# A minibinder against the VWFC domain of rat intestinal mucin-like protein

The surface covered by this binder consisted of an exposed strand edge and neighbouring loops on the VWFC domain of intestinal mucin-like protein from Rattus norvegicus. It offered backbone groups for strand pairing, flanked by hydrophobic and polar side chains.

Target sequence: CGCVGPDNVPREFGEHFEFDCKDCVCLEGGSGIVCQPKKCARGNLTTCEEDGTYLVVEADPDDKCCNTTSCK

Starting binder, 82 residues: SRFFTFTTKDDNGIIETFFLDVEKESETSYTVYATSDLRDATIYLNLDDEADLYEKLRSKILQIARMYYKGPRIIGEKEANQ

Folding the sequences together gives this model.
């Protein structure tokens, strides 16, 4: 027994999986599924500290759910 | 307009208050949005009926706190008056 979430895919209790760009886990006892926004490996800059630079946001080629940020 | 709040304290003394909003998606499906100053979470639930909805949600939130934050203790909870 386990969880069946919004994707209708059965999961085992304690199983971690990705859904809708979130990290999810199937709760013990059939209580439901808990999801958190996926943490991306790259940093999430919101400002550039160096004068004359600007924020560049590009898709992460390794992860469609994530962007990379940099100052250029 | 939140369903209820939990306040936790971890082993480092960090206090975090979670606010929970509940949305009904279907006859049996609910989405709970849990937010704090530090993070958020989305919980997908299926309930057979609406009887004991508060207790079922409270039970699941306590289980999440236990499962997700093995160190923190829940030091307060309050049902929000909607």
């Amino acid at each position: 027994c386990g969880c069946v979430g919004p994707d209708n895919v059965p999961r085992e209790f304690g199983e971690h999986f990705e859904f809708d760009c979130k990290d999810c886990v199937c709760l013990e006892g059939g209580s439901g599924i808990v999801c958190q926004p996926k943490k991306c490996a790259r940093g999430n800059l919101t400002t550039c500290e160096e004068d004359g630079t600007y924020l560049v946001v590009e898709a992460d080629p390794d992860d469609k759910c994530c962007n990379t940020t940099s100052c250029k | 307009s939140r369903f209820f709040t939990f306040t936790t304290k971890d082993d480092n003394g960090i206090i975090e208050t979670f606010f929970l909003d509940v949305e009904k998606e279907s006859e049996t499906s609910y989405t709970v949005y849990a937010t704090s100053d530090l993070r958020d979470a989305t919980i997908y639930l299926n309930l057979d009926d609406e009887a004991d909805l508060y207790e079922k949600l409270r039970s699941k939130i306590l289980q999440i706190a236990r499962m997700y934050y093995k160190g923190p203790r829940i030091i307060g909870e309050k049902e929000a008056n909607q």

All structures and effects on binding described here came from computation, and none was measured experimentally.

At the start, the binder's fourth strand paired with the target through backbone hydrogen bonds from T42 to target C35 and from Y44 to target I33. Its first helix lay against target L27, S31 and Q36. Each round altered the reference, meaning the best design up to that point, and was compared with it.

## The paired strand and the helix beside it

Round 1 introduced Y44F in the binder's fourth strand, where tyrosine rested against target P6, I33 and C35. Predicted binding was essentially unchanged, and the reference stood. Phenylalanine kept those contacts and the backbone bond while also reaching target F19, suggesting that the hydroxyl contributed little.

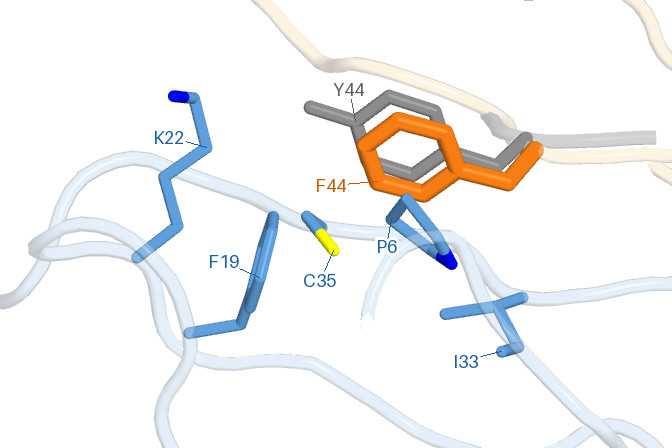
Y44F is shown with the old side chain in gray, the new one in orange, and target P6, F19, K22, I33 and C35 in blue. Throughout, dashed lines are the polar contacts of just the one model drawn; some don't hold up in repeat predictions, and the text doesn't count them.

In round 2, Q63N shortened a helix residue that hydrogen-bonded to target S31. The modelled interaction stayed about as strong, so glutamine remained. Asparagine only grazed the serine, while binder K60 traded its contact there for a bond to the target G30 backbone, which may have compensated.

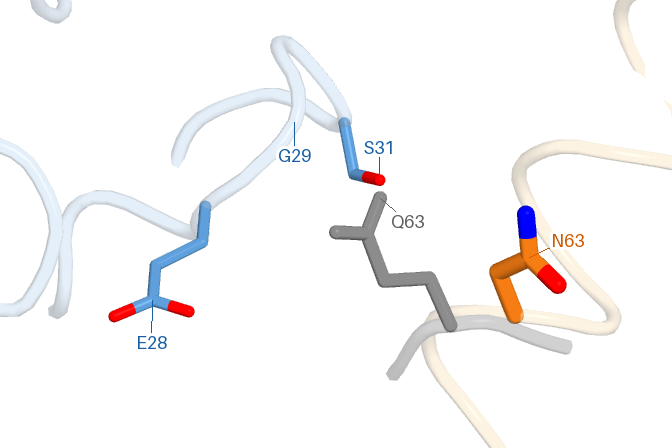
Q63N is shown beside target E28, G29 and S31.

Round 3 combined R39Q, A41M and K60V. On the binder's strand, R39 had brushed target Q36 and A41 had brushed target C35 and Q36; on the helix, K60 lay against target S31. The combination was predicted to strengthen binding and became the reference.

Binder Q39 now contacted target Q36, M41 covered target V34 and Q36, and V60 met target L27 and S31. Elsewhere, binder N46 bonded to the target V4 backbone and K56 reached target S31, although I64 and Y68 lost their packing against target L27 and Q36, respectively. Better coverage of hydrophobic surface was a plausible cause, but the round isolated no single substitution.

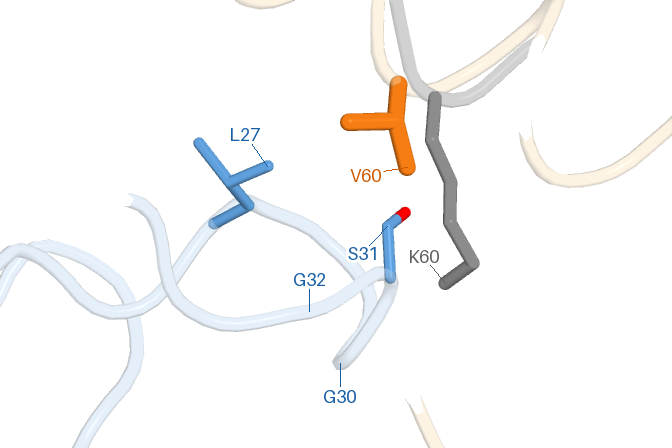
K60V is shown with target L27, G30, S31 and G32.

Round 4 brought together D40L, Y44L and Q63N. Binder D40 had skimmed target C35, Q36 and P37, Y44 sat against target P6, F19, I33 and C35, and Q63 bonded to target S31 and the E28 backbone. Predicted binding was greatly reduced, and the set was discarded. The binder could no longer be placed reliably, leaving no new contacts to interpret. Since Q63N alone had been tolerated earlier, the likelier causes were losing the ring at 44, putting leucine at 40, or the combination itself.

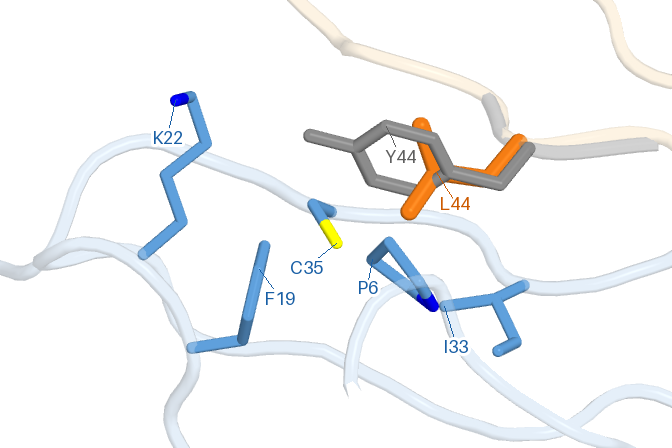
Y44L is shown with target P6, F19, K22, I33 and C35.

## Around target V34, Q36 and the S31 loop

Round 5 made I64M at a helix position touching target V34. The modelled interaction got slightly weaker, and isoleucine stayed. Methionine still met that valine, but binder M41 lost it, while new hydrogen bonds formed elsewhere to target Q36 and S31. The longer side chain may have competed with M41 for room.

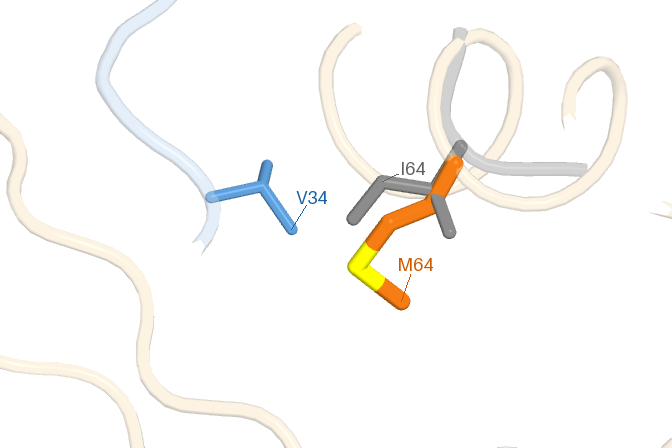
I64M is shown next to target V34.

In round 6, M41T replaced the methionine covering target V34 and Q36. By the model, this variant was about as likely to bind, and it was not adopted. Threonine hydrogen-bonded to target Q36, as did binder Q39, and binder K56 bonded to the target G30 backbone. These polar gains perhaps balanced the packing lost at target V34, L27 and S31.

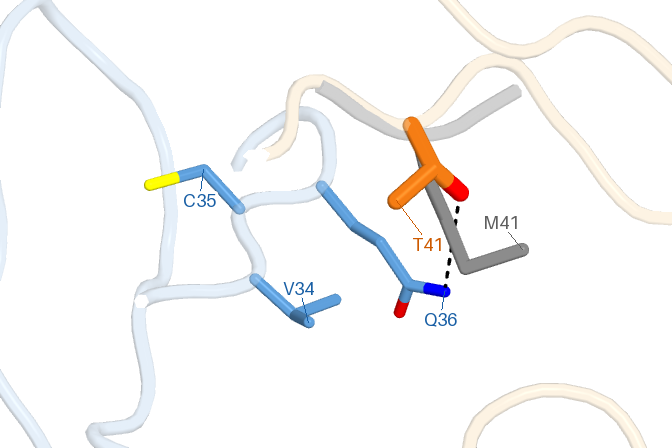
M41T is shown with target V34, C35 and Q36.

Round 7 tested Q63K, where glutamine bonded to target S31 and the E28 backbone. Predicted binding held steady, leaving the reference in place. Lysine preserved both bonds, which suggested that another long hydrogen-bond donor could serve this loop, with no evident benefit from its charge.

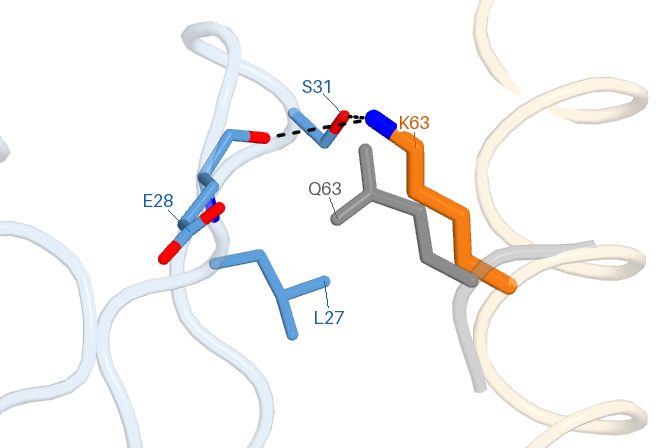
Q63K is shown with target L27, E28 and S31.

Round 8 used I64N to put a small polar residue where isoleucine met target V34. The substitution was predicted neither to boost nor to diminish binding, and was set aside. Asparagine made only glancing contact with target V34 and Q36, and binder I43 also lost the valine. New bonds from binder Q39 and S59 might have compensated, though the same bonds had accompanied the slight decline in round 5.

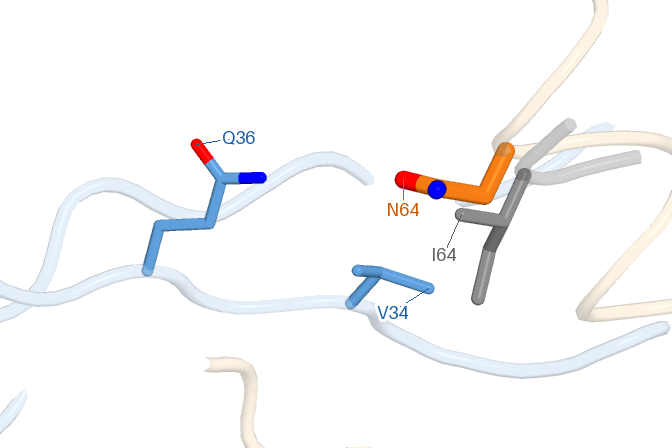
I64N is shown near target V34 and Q36.

Round 9 repeated Y44F, with the tyrosine now contacting target F19 as well as P6, I33 and C35. The modelled interaction hardly changed, and tyrosine was retained. Phenylalanine preserved the packing and strand pairing, again pointing to the ring as the useful part of the side chain.

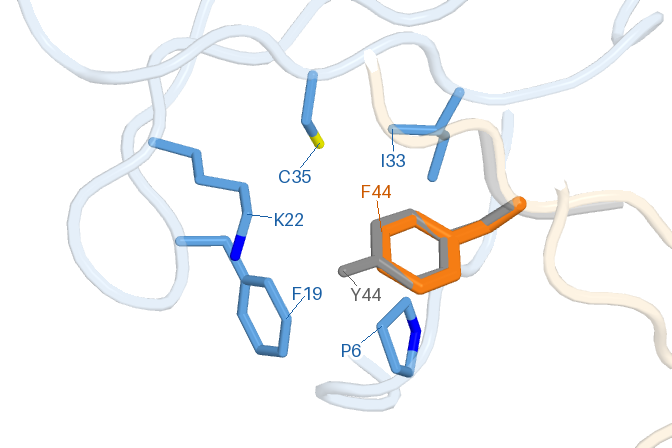
Y44F is shown among target P6, F19, K22, I33 and C35.

Round 10 combined M41V, V60M and Q63R. Binder M41 had covered target V34 and Q36, V60 touched target L27 and S31, and Q63 bonded to target E28 and S31. Predicted binding was about the same, so none was carried forward. Valine at 41 scarcely reached the target, whereas M60 kept its predecessor's contacts and R63 kept the bonds while adding target L27. Gains along the helix may have offset losses along the strand.

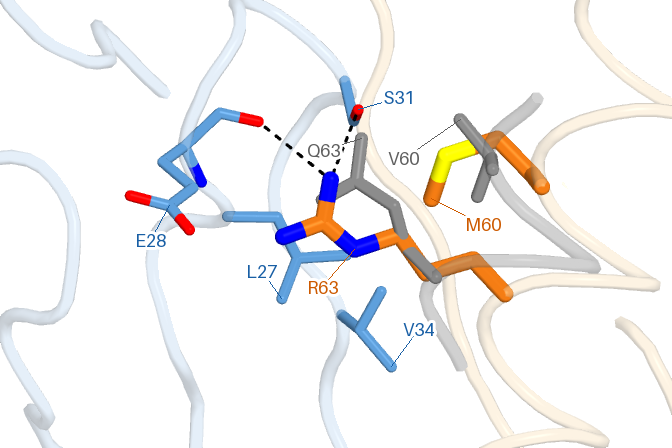
Q63R and V60M are shown with target L27, E28, S31 and V34.

## The rim near target Q36 and the outlying strands

In round 11, Y68H replaced a helix tyrosine that hydrogen-bonded to target Q36. The design was no more or less likely to bind, by the model, and the reference stood. Histidine hardly reached that glutamine, but binder Q39 formed a bond to it, so the tyrosine's bond appeared replaceable.

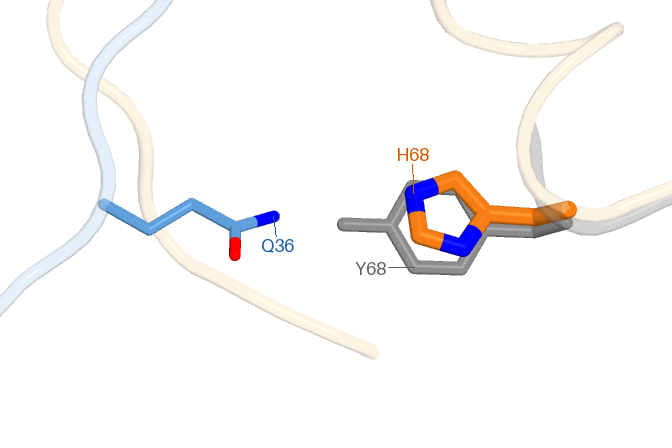
Y68H is shown beside target Q36.

Round 12 applied Q39R, restoring the starting residue where glutamine lay against target Q36. This was predicted to boost binding, and the variant became the reference. Arginine only brushed target Q36, binder K56 gained a bond to the target S31 backbone, and binder Y44 lost target F19. These contacts did not clearly explain the gain. The reversal did suggest that round 3 owed its benefit to A41M, K60V or both.

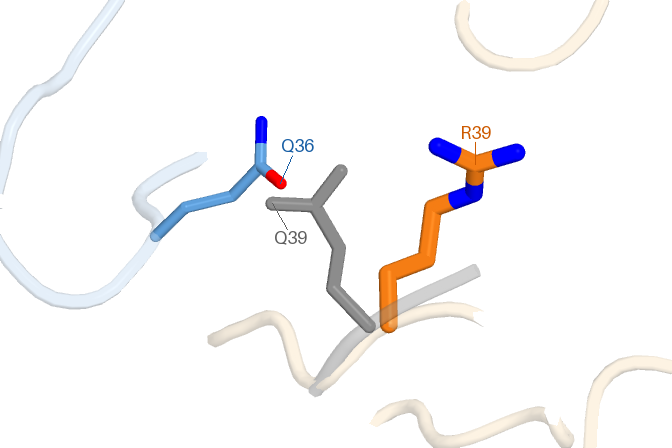
Q39R is shown beside target Q36.

Round 13 placed S36T in the binder's third strand, at a position without lasting target contact. Predicted binding was unaffected, and serine stayed. Threonine likewise remained clear of the target, probably explaining why an added methyl group mattered little.

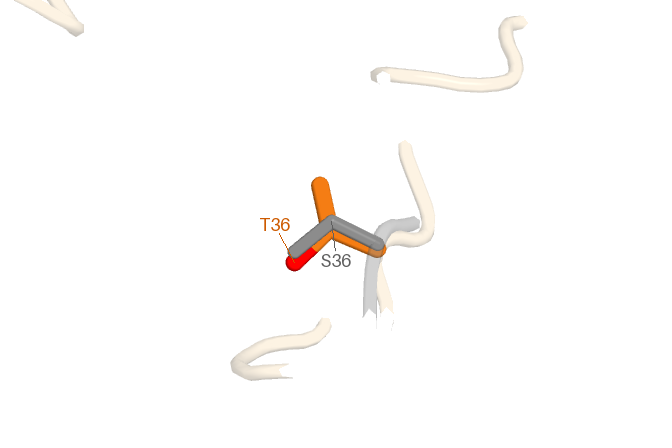
S36T is shown with no target residue near enough to draw.

Round 14 joined T7E, M41F and Y68K. Binder T7 had no stable target contact, M41 covered target V34 and Q36, and Y68 bonded to target Q36. The modelled interaction got weaker, and the set was dropped. Neither E7 nor K68 engaged the target, and F41 retained only target V34. Losing target Q36 from both binder positions at once may have been costly, although the charge changes or the bulkier ring could also have been responsible.

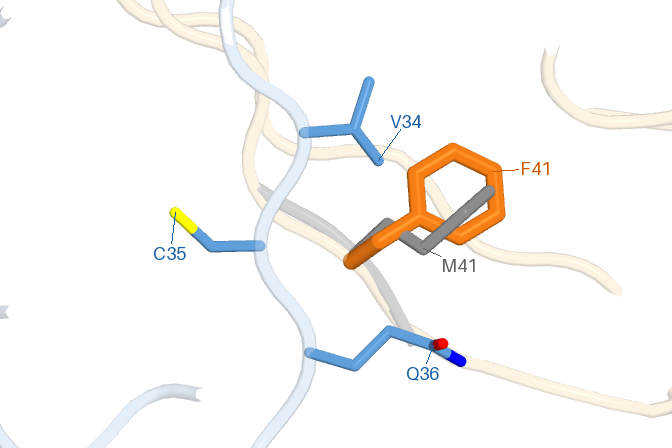
M41F is shown with target V34, C35 and Q36.

## The helix face

Round 15 made K56R, where lysine lay against target S31 and bonded to its backbone. Predicted binding was improved, and arginine entered the reference. It kept both interactions, while binder Y44 regained target F19 and binder Q63 settled against target L27 and E28. With its broad hydrogen-bonding group, arginine may have seated the helix better on the loop, helping other residues pack.

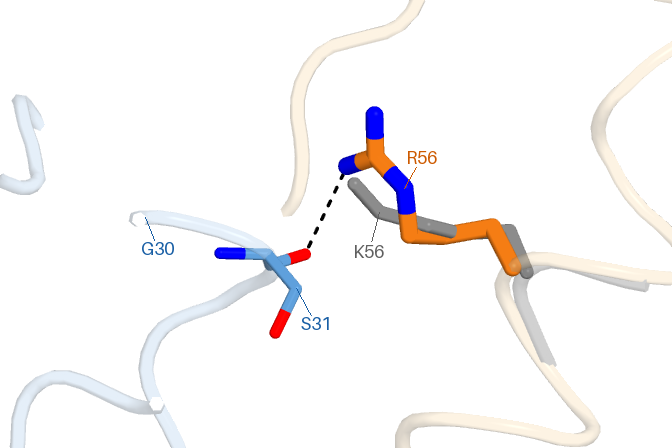
K56R is shown with target G30 and S31.

In round 16, I64Q replaced the isoleucine touching target V34. It was predicted to weaken binding and was not kept. Glutamine still touched the valine, but binder Q63 lost its packing against target L27 and E28 and its bond to the latter's backbone. Because methionine had also been slightly unfavorable and asparagine neutral, side-chain length seemed a likelier problem than polarity.

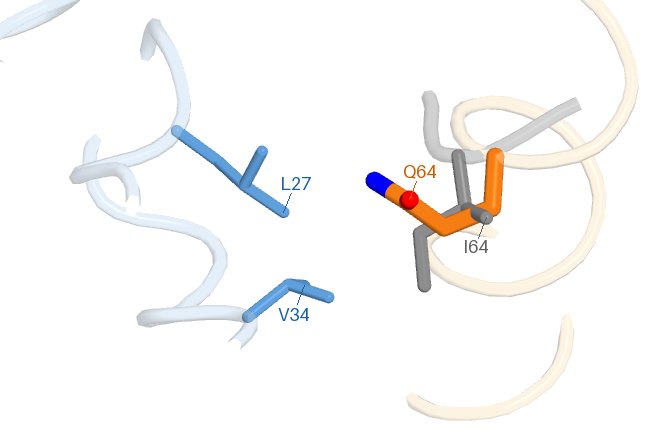
I64Q is shown with target L27 and V34.

## Along the strand edge

Round 17 tried Y44F on the reference containing R56, where tyrosine contacted target P6, F19, I33 and C35. Predicted binding was again unchanged, and tyrosine remained. The contacts and backbone bond at this position all survived, reinforcing the inference that either ring suited the patch.

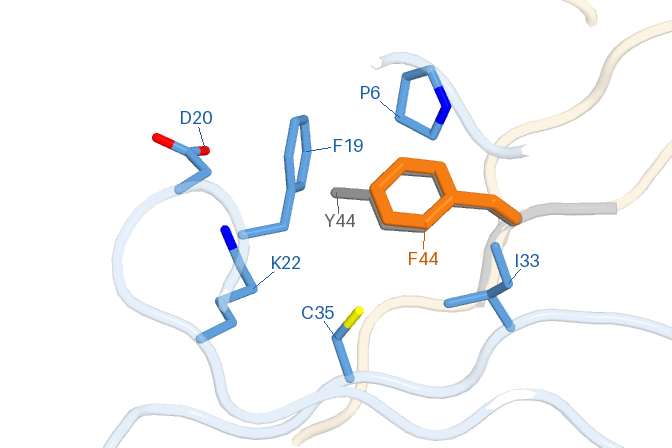
Y44F is shown with target P6, F19, D20, K22, I33 and C35.

Round 18 combined T8V, D40P and V60A. Binder T8 had no persistent target contact, D40 skimmed target C35, Q36 and P37, and V60 rested on target L27 and S31. By the model, the result was less likely to bind, and it was rejected.

Binder V8 stayed off the target, P40 remained peripheral, and A60 scarcely reached the valine's former partners. Binder R39 gained contacts with target P37 and K39, but T42 lost target K22, and Y44 exchanged its packing on target P6 and F19 for a bond to target K22. Proline may have distorted the strand, or alanine may have left a gap under the helix; the round could not separate these effects.

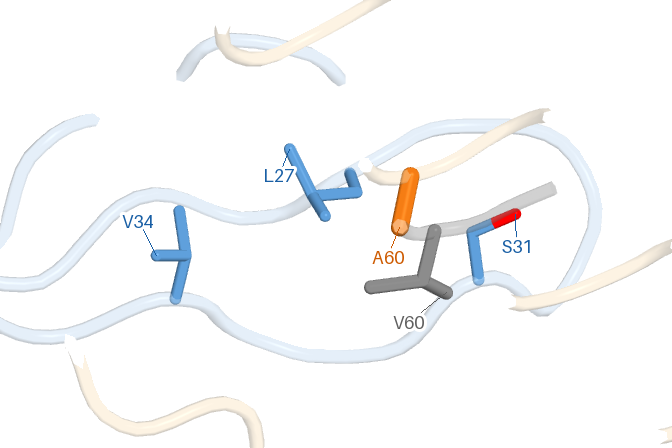
V60A is shown with target L27, S31 and V34.

Round 19 introduced L45I at a strand position that lightly touched target S31 and G32. The modelled interaction was about as strong as before, so leucine stayed. Isoleucine made the same faint contacts, suggesting that the interface depended little on branching here.

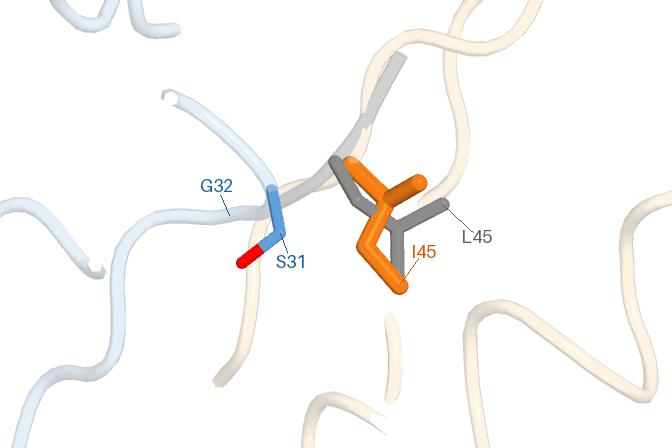
L45I is shown near target S31 and G32.

## The whole interface

The best design was the reference from round 15, which differed from the start by A41M, K56R and V60 in place of K60. Its predicted binding was greatly improved over the starting design, although confidence in the modelled interface was only moderate.

Final binder sequence: SRFFTFTTKDDNGIIETFFLDVEKESETSYTVYATSDLRDMTIYLNLDDEADLYERLRSVILQIARMYYKGPRIIGEKEANQ

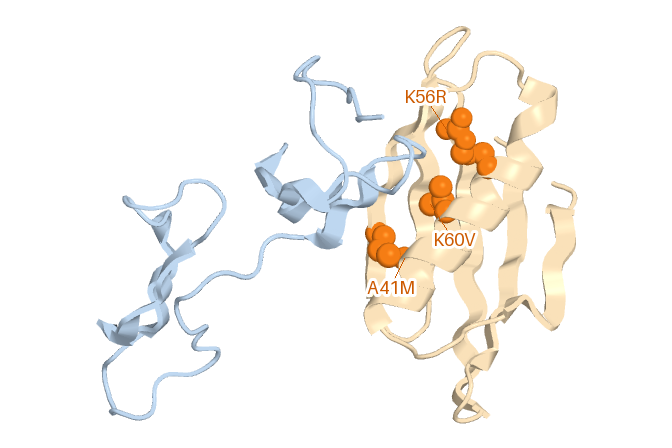
The final complex is shown with the target in pale blue, the binder in pale orange, and side chains that differ from the start as orange spheres.

The predictions favored a binder strand paired with target C35 and I33 through the backbone of positions 42 and 44. Either tyrosine or phenylalanine at 44 covered the hydrophobic patch around target P6 and F19. Binder M41 and I43 covered target V34, and N46 bonded to the target V4 backbone. Threonine at 41 and histidine at 68 were each tolerated, but a variant in which both positions lost target Q36 fared worse. At binder position 39, arginine was preferred to glutamine despite making little contact.

On the helix, the predictions favored arginine over lysine at 56, against target S31. They supported a hydrophobic residue at 60, such as valine or methionine, that could reach target L27, and accepted several hydrogen-bond donors at 63. They argued against long, flexible replacements for isoleucine at 64. Leucine or proline at 40, leucine at 44, alanine at 60, and phenylalanine at 41 with lysine at 68 also looked best avoided, though each appeared only within a set of substitutions that reduced predicted binding.